User: What is the target?

Reply: It is a DUF3284 domain-containing protein from Bacillota, possibly just one domain of it.

User: Here is its sequence: MQTTIRLNVNDKDLFEIMERSLLQEVNAQGKKQYKPSDIGKGFSYTKRSGKRQVKVHILNWKKPHLYEARFTSDQDMIEVAYQLDPISDRQVDVTYKEVYRKNGKDKSTFTTRLVEKKAVKQAVRMLKAVEKAIQEDHSS

And here is the starting binder, a 71-residue minibinder: SDEELVKVARDDLKELKPKAEEYKKRNPELGSEALKLINDFLKDVDDPKGSIYSIGSYSFFYRILLIFINN

Predicted structure:
Amino acid sequence: MQTTIRLNVNDKDLFEIMERSLLQEVNAQGKKQYKPSDIGKGFSYTKRSGKRQVKVHILNWKKPHLYEARFTSDQDMIEVAYQLDPISDRQVDVTYKEVYRKNGKDKSTFTTRLVEKKAVKQAVRMLKAVEKAIQEDHSS
Amino acid sequence: SDEELVKVARDDLKELKPKAEEYKKRNPELGSEALKLINDFLKDVDDPKGSIYSIGSYSFFYRILLIFINN
């Protein structure tokens, strides 16, 4: 699944929030305190969520334009990519990509245009909520 | 079931929901939108025939919203 949407925030502010949110999650795991300079391609950590554990691998980190990560469990995998293309100091085009795969030979696939269209709608709603949060933070 | 990352997203959003309700008191517009997104996701996951269409976008939203909730 892939979509591109224009947000009324700049690329650096959006990427800074991405970086800060990632560091907060990493440092909440309690193993080691990381700083922004530690984040980059090849960085990895284990996220705990209740009784479940997820391995997170940073596949690309090219500030302020590219974030790519892989989330892995024993059973399934998600890859995400956020590409930020600046339009101006106040606008960015965000290309979001997501791939979901099940380990263990399940051939469940995303085969209909309607199902993909719903996935795009959800991703757009999430990016619009992040846009709003950044805009409100800057207005406070 | 073999959809562990879907269950992780569900559990994260269930934990986030009461925090978003409290956050709504000081940011009604963003808090209301966040709760709507959380509730729509949880409804889809709890539906026996429901489909989760964009799992990765919920993970990103979860992390970002926690920044503002914890401020």
């Amino acid at each position: 699944m892939q979509t591109t949407i224009r947000l009324n925030v700049n690329d650096k502010d959006l990427f800074e929030i991405m970086e800060r949110s990632l560091l907060q999650e990493v440092n909440a795991q309690g193993k080691k305190q990381y700083k922004p300079s530690d984040i980059g391609k090849g960085f990895s950590y284990t996220k705990r969520s209740g009784k479940r554990q997820v391995k997170v691998h940073i596949l690309n980190w090219k500030k302020p334009h590219l974030y790519e990560a892989r989330f892995t469990s024993d059973q399934d995998m998600i890859e995400v990519a956020y590409q930020l293309d600046p339009i101006s100091d106040r606008q960015v085009d965000v290309t979001y990509k997501e791939v979901y795969r099940k380990n263990g030979k399940d051939k469940s696939t995303f085969t209909t245009r309607l199902v993909e269209k719903k996935a795009v709608k959800q991703a757009v709603r999430m990016l619009k909520a992040v846009e709003k949060a950044i805009q409100e933070d800057h207005s406070s | 079931s073999d959809e562990e990352l879907v269950k992780v997203a569900r559990d994260d959003l269930k934990e986030l929901k009461p925090k978003a309700e409290e956050y709504k008191k000081r940011n009604p517009e963003l808090g209301s939108e966040a709760l709507k997104l959380i509730n729509d996701f949880l409804k889809d996951v709890d539906d026996p025939k429901g489909s989760i269409y964009s799992i990765g976008s919920y993970s990103f939203f979860y992390r970002i919203l926690l920044i503002f909730i914890n401020n």

Where does it sit?

Reply: It lies between the target's strands and helices, on a site with hydrophobic residues such as M18, I78, M126 and V130 and charged ones such as R52 and R125. Binder helix 3 runs through the middle, with helices 1 and 2 at the edges. All structures here, and all gains, losses and ties, are computational estimates rather than measurements.

User: With the start as the reference, what does Y53H do in the binder?

Reply: The mutant scores level with the reference, which stays. This loop tyrosine rests on target F110, V115 and A119, while histidine only grazes E98 and A119, so that packing seems dispensable.

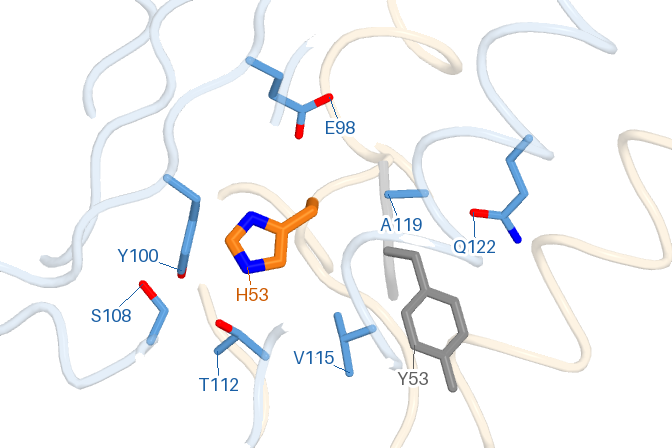
Y53H near target E98, V115 and A119, with the old side chain gray, the new one orange and target residues blue. These views use one predicted model apiece and draw its polar contacts as dashes; the text counts only contacts that most of the models share.

User: What about S57D?

Reply: It scores far below the reference, with no reliable pose. The helix 3 serine nestles against target Y96, A123 and M126, with a backbone hydrogen bond to Y96. Burying a charge there is probably costly.

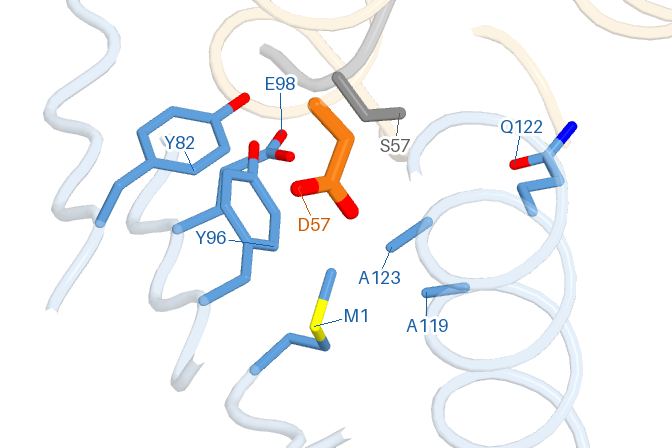
S57D laid onto the earlier pose, near target Y96, E98 and A123.

User: And E4F, F60I and R63Y together?

Reply: The modelled interface deteriorates. Binder position 4 loses its salt bridge to target R52. Isoleucine at 60 keeps target Y82 but loses M18 and V130, and tyrosine at 63 hydrogen-bonds to target E25 instead of Y67. No single change can be blamed.

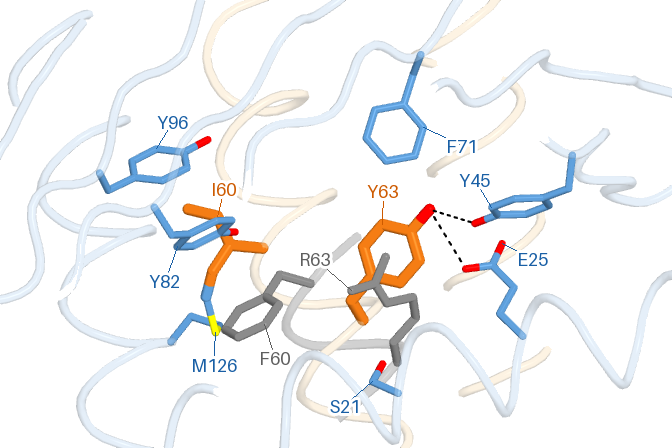
R63Y and F60I near target E25, F71 and Y82.

User: What does R63E do alone?

Reply: It is computed to be unfavorable. Arginine lies along target S21, L22 and E25 and hydrogen-bonds to Y67. Glutamate loses L22 and Y67 and brings a negative charge beside E25, which likely repels it.

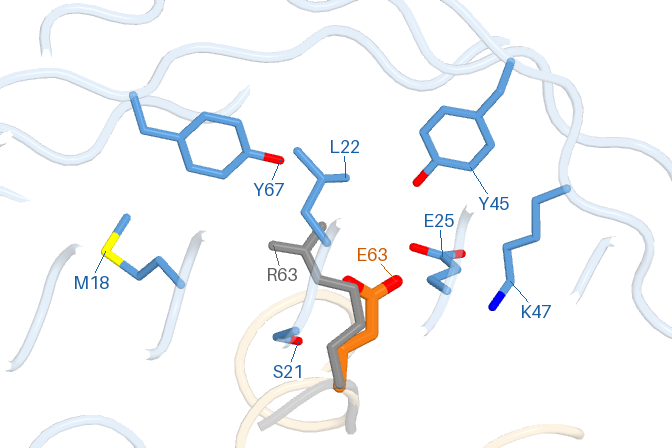
R63E near target S21, L22, E25 and Y67.

User: How does F60Y fare?

Reply: The modelled interface deteriorates sharply, and the binder adopts another pose. Phenylalanine sits among target M18, Y82 and V130, whereas tyrosine ends up hydrogen-bonded to R52 and D76. The original hydrophobic pocket probably cannot accommodate the hydroxyl.

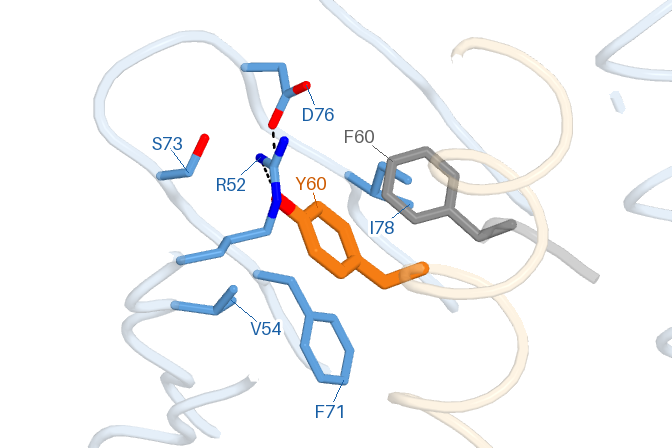
F60Y near target R52, F71 and D76, with the old binder laid onto the new pose.

User: And S59F?

Reply: It scores above the reference and replaces it. Serine hardly reaches target F71, while phenylalanine packs against both F71 and K47. The ring plausibly fills an empty space between helix 3 and the target's strands.

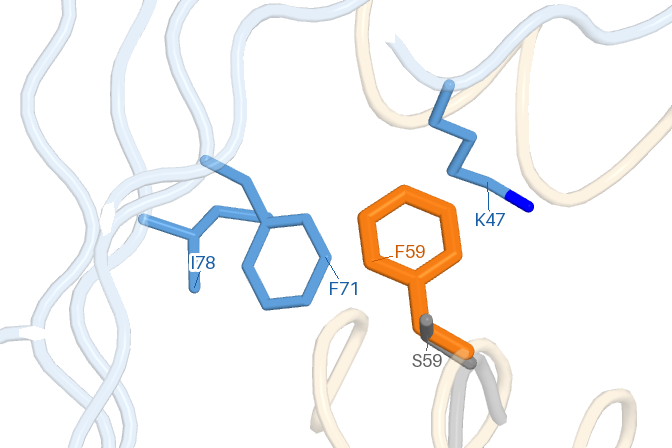
S59F near target K47, F71 and I78.

User: What happens with G56S, F59N and L66V?

Reply: The combination is computed to be strongly unfavorable. Asparagine gives up the packing on target K47 and F71. Serine at 56 hydrogen-bonds to target E98, but binder S54 and I55 lose their bonds to it. Position 66 remains marginal. Both lost packing and crowding at 56 could contribute.

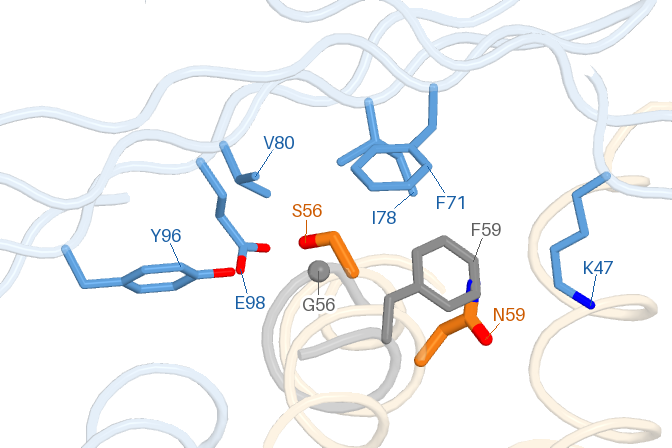
G56S and F59N near target K47, F71, I78 and E98.

User: What about I64Y?

Reply: This mutant falls far below the reference. Both side chains touch target I17, M18 and V130, so those contacts don't explain it. The larger ring may strain the fit, as binder S57 loses target A123 and helix 1 loses bonds to target S49 and R52.

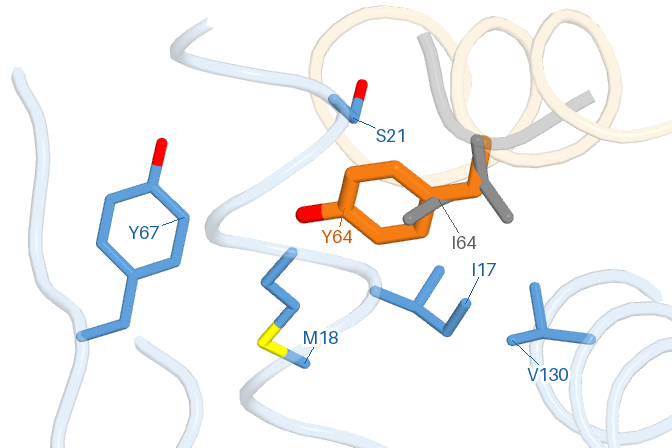
I64Y near target I17, M18 and V130.

User: And S54G, Y58W and R63Y?

Reply: The modelled interface deteriorates greatly. Glycine keeps a backbone bond to target E98 but leaves A119, tryptophan keeps target M126 but loses Q122, and tyrosine at 63 swaps hydrogen bonds to target S21 and Y67 for one to K47. Their individual effects cannot be separated.

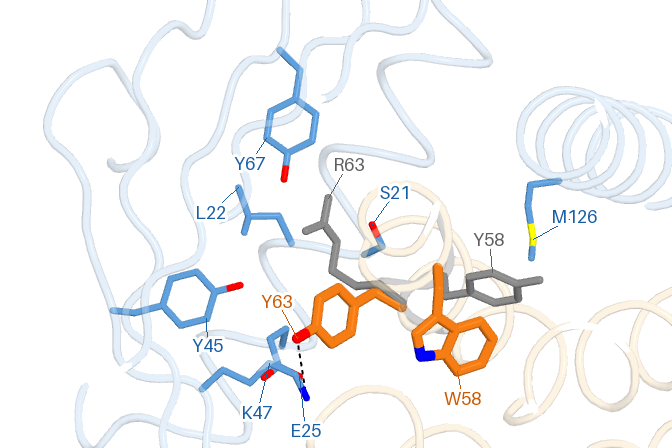
R63Y and Y58W near target S21, K47, Y67 and M126.

User: What does F68V do?

Reply: It is computed to be neutral, leaving the reference in place. Phenylalanine covers target I17, A133, I134 and D137, and valine only A133. This end of helix 3 apparently needs little bulk.

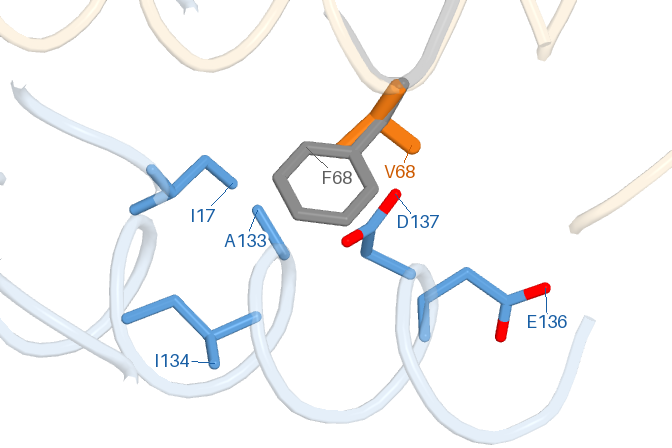
F68V near target I17, A133, I134 and D137.

User: How about E29R, Y53F and S57A?

Reply: Together they score below the reference. Arginine forfeits the salt bridge from 29 to target K132, although binder E33 forms one. Phenylalanine adds packing on target V115 and A119, and alanine keeps serine's contacts. The cause is unclear from these contacts.

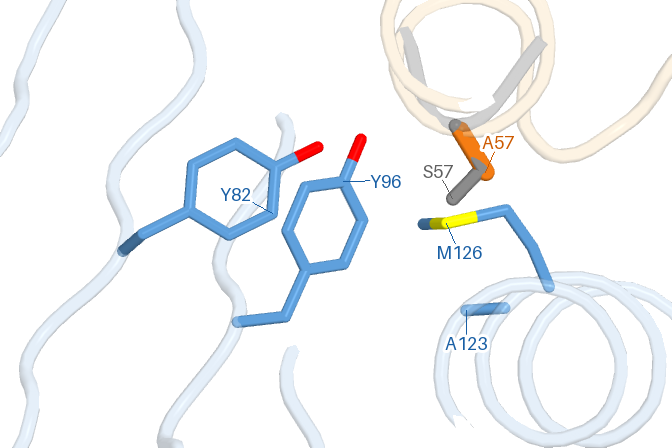
S57A near target Y96, A123 and M126.

User: And E4P, K36D and L37I?

Reply: The modelled interface improves, and this mutant becomes the reference. Proline packs on target Q75 and D76, giving up the R52 salt bridge, and may steady the start of helix 1. Aspartate only brushes target R125 but removes a positive charge near it. Isoleucine keeps leucine's contacts with target R125 and M126. The credit belongs to the set.

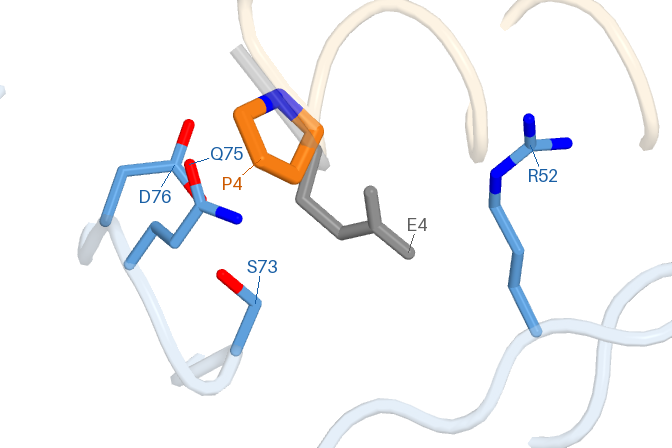
E4P near target R52, Q75 and D76.

User: What comes of E3K, L5M and F60Y?

Reply: They are computed to be unfavorable, and the pose changes. Position 3 loses target Y100, and position 5 moves from the target's strands to helical residues including I17 and V130. Tyrosine at 60 again meets target R52 and D76, as with F60Y alone, suggesting that it drives the rearrangement.

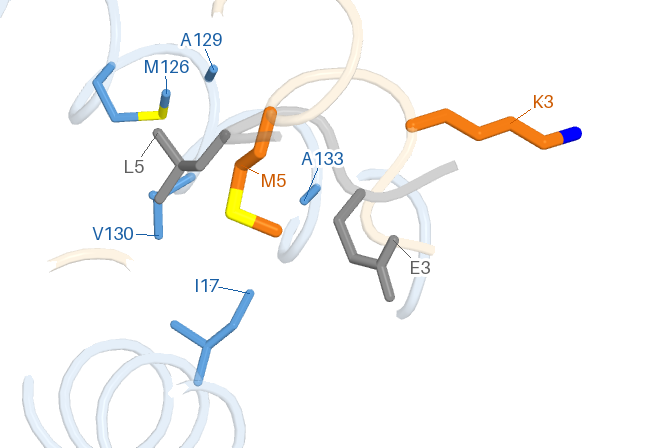
L5M and E3K, with the old binder laid onto the new pose, alongside target I17, M126 and V130.

User: What about S54G, I64V and I67Y?

Reply: The mutant ties with the reference, which is kept. Glycine loses target A119 and Q122, and valine loses M18. Tyrosine keeps the packing on target R20, S21 and Q24 and adds a hydrogen bond to R20. Gains and losses may cancel.

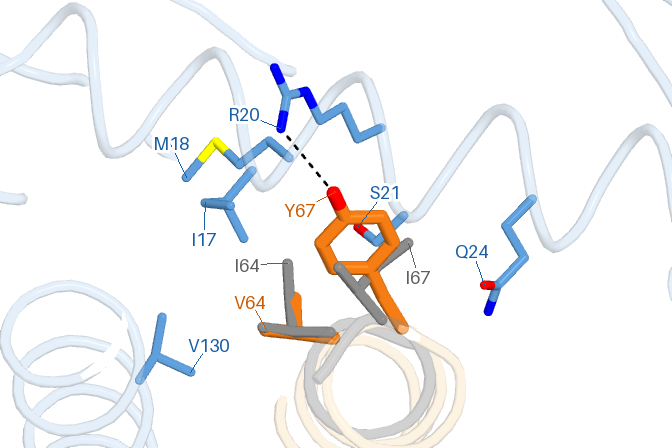
I67Y and I64V near target I17, M18, R20 and Q24.

User: And S57T, F59Y and I64F?

Reply: This set scores below the reference. Threonine adds packing on target Y96, tyrosine loses I78, and phenylalanine trades M18 for A133. A ring at 64 is a plausible liability given I64Y, but is not isolated here.

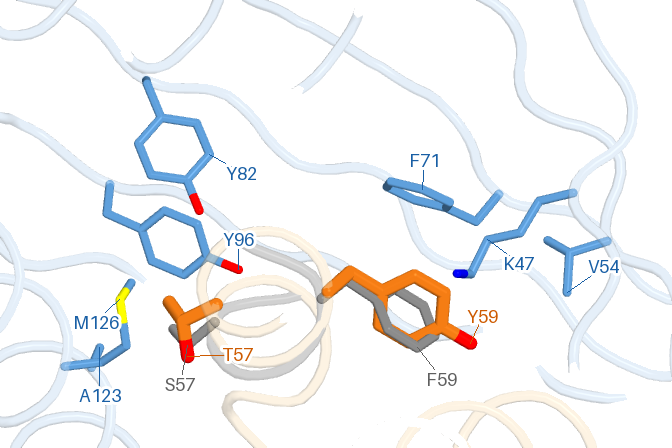
S57T and F59Y near target K47, F71, Y96 and A123.

User: How do F41L, I67Y and N70T fare?

Reply: The modelled interface is about as good as before, so the reference stands. Leucine newly reaches target M126, threonine settles against Q24, and tyrosine keeps isoleucine's partners. Binder P4 meanwhile loses target Q75, and D11 its packing on S49, perhaps offsetting the additions.

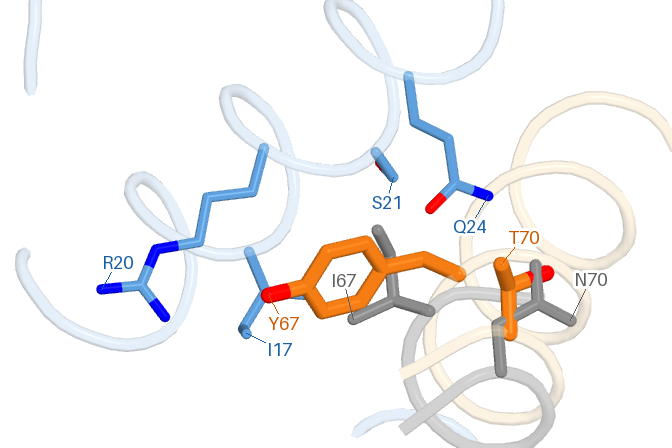
I67Y and N70T near target R20, S21 and Q24.

User: What about V8M, S54G and I67Y?

Reply: They are computed to be neutral and are not carried forward. Methionine spreads over target K47, R48 and Q53 as well as R52 and V54, but lacks valine's backbone bond to S49. Glycine again loses target A119 and Q122, and tyrosine bonds to R20. More contact need not raise predicted affinity.

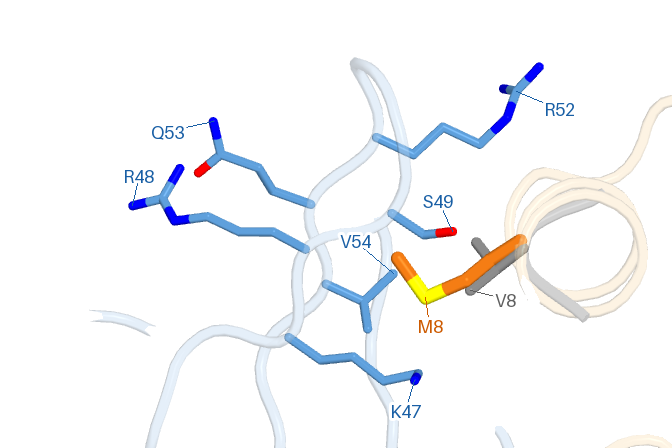
V8M near target K47, S49, R52 and V54.

User: And E3Y, P4G and D36W?

Reply: The mutant scores on a par with the reference. Position 3 shifts from target Y100 to K102, and glycine replaces proline's packing with a backbone bond to target Q75. Tryptophan lies on target R125, while binder D40 loses its salt bridge there. These edge positions seem flexible in what they accept.

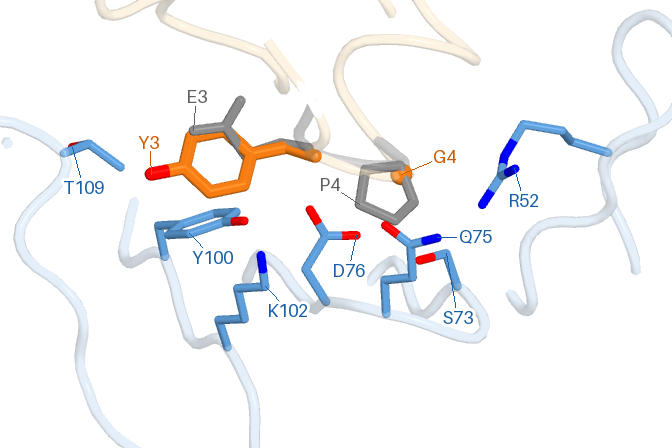
P4G and E3Y near target Q75, D76, Y100 and K102.

User: Which design is best overall?

Reply: The one carrying E4P, K36D, L37I and S59F, which scores far above the start and has a confidently predicted interface: SDEPLVKVARDDLKELKPKAEEYKKRNPELGSEALDIINDFLKDVDDPKGSIYSIGSYFFFYRILLIFINN

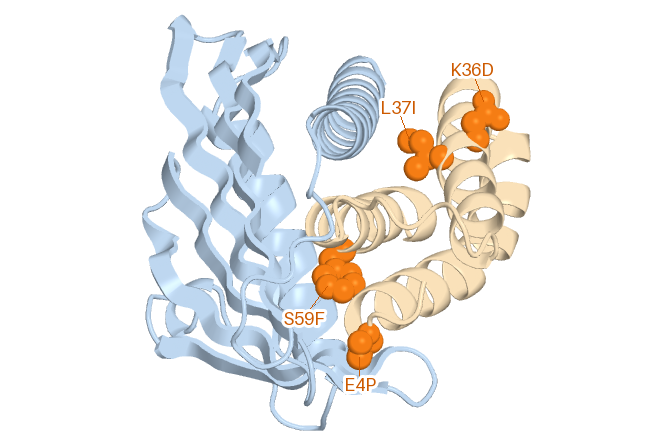
The final complex, with the target pale blue, the binder pale orange and side chains that differ from the start as orange spheres.

User: What does this target want from a binder?

Reply: The predictions favor a closely fitted helix 3. They favor phenylalanine at binder position 59 against target K47 and F71, phenylalanine at 60 among target M18, Y82 and V130, and a branched aliphatic residue at 64. Arginine suits 63, beside target E25 and Y67. Small, uncharged G56 and S57 accompany backbone bonds to target E98 and Y96.

At the edges, the best model places binder L5 and V8 on the target's strands, I37 on target M126, and acidic residues opposite target K47, R52 and R125. Binder positions 53 and 68 tolerate substitution, as do 3, 4, 36, 54 and 67 within the combinations tried.

The predictions disfavor aspartate at 57, glutamate at 63, and tyrosine at 60 or 64.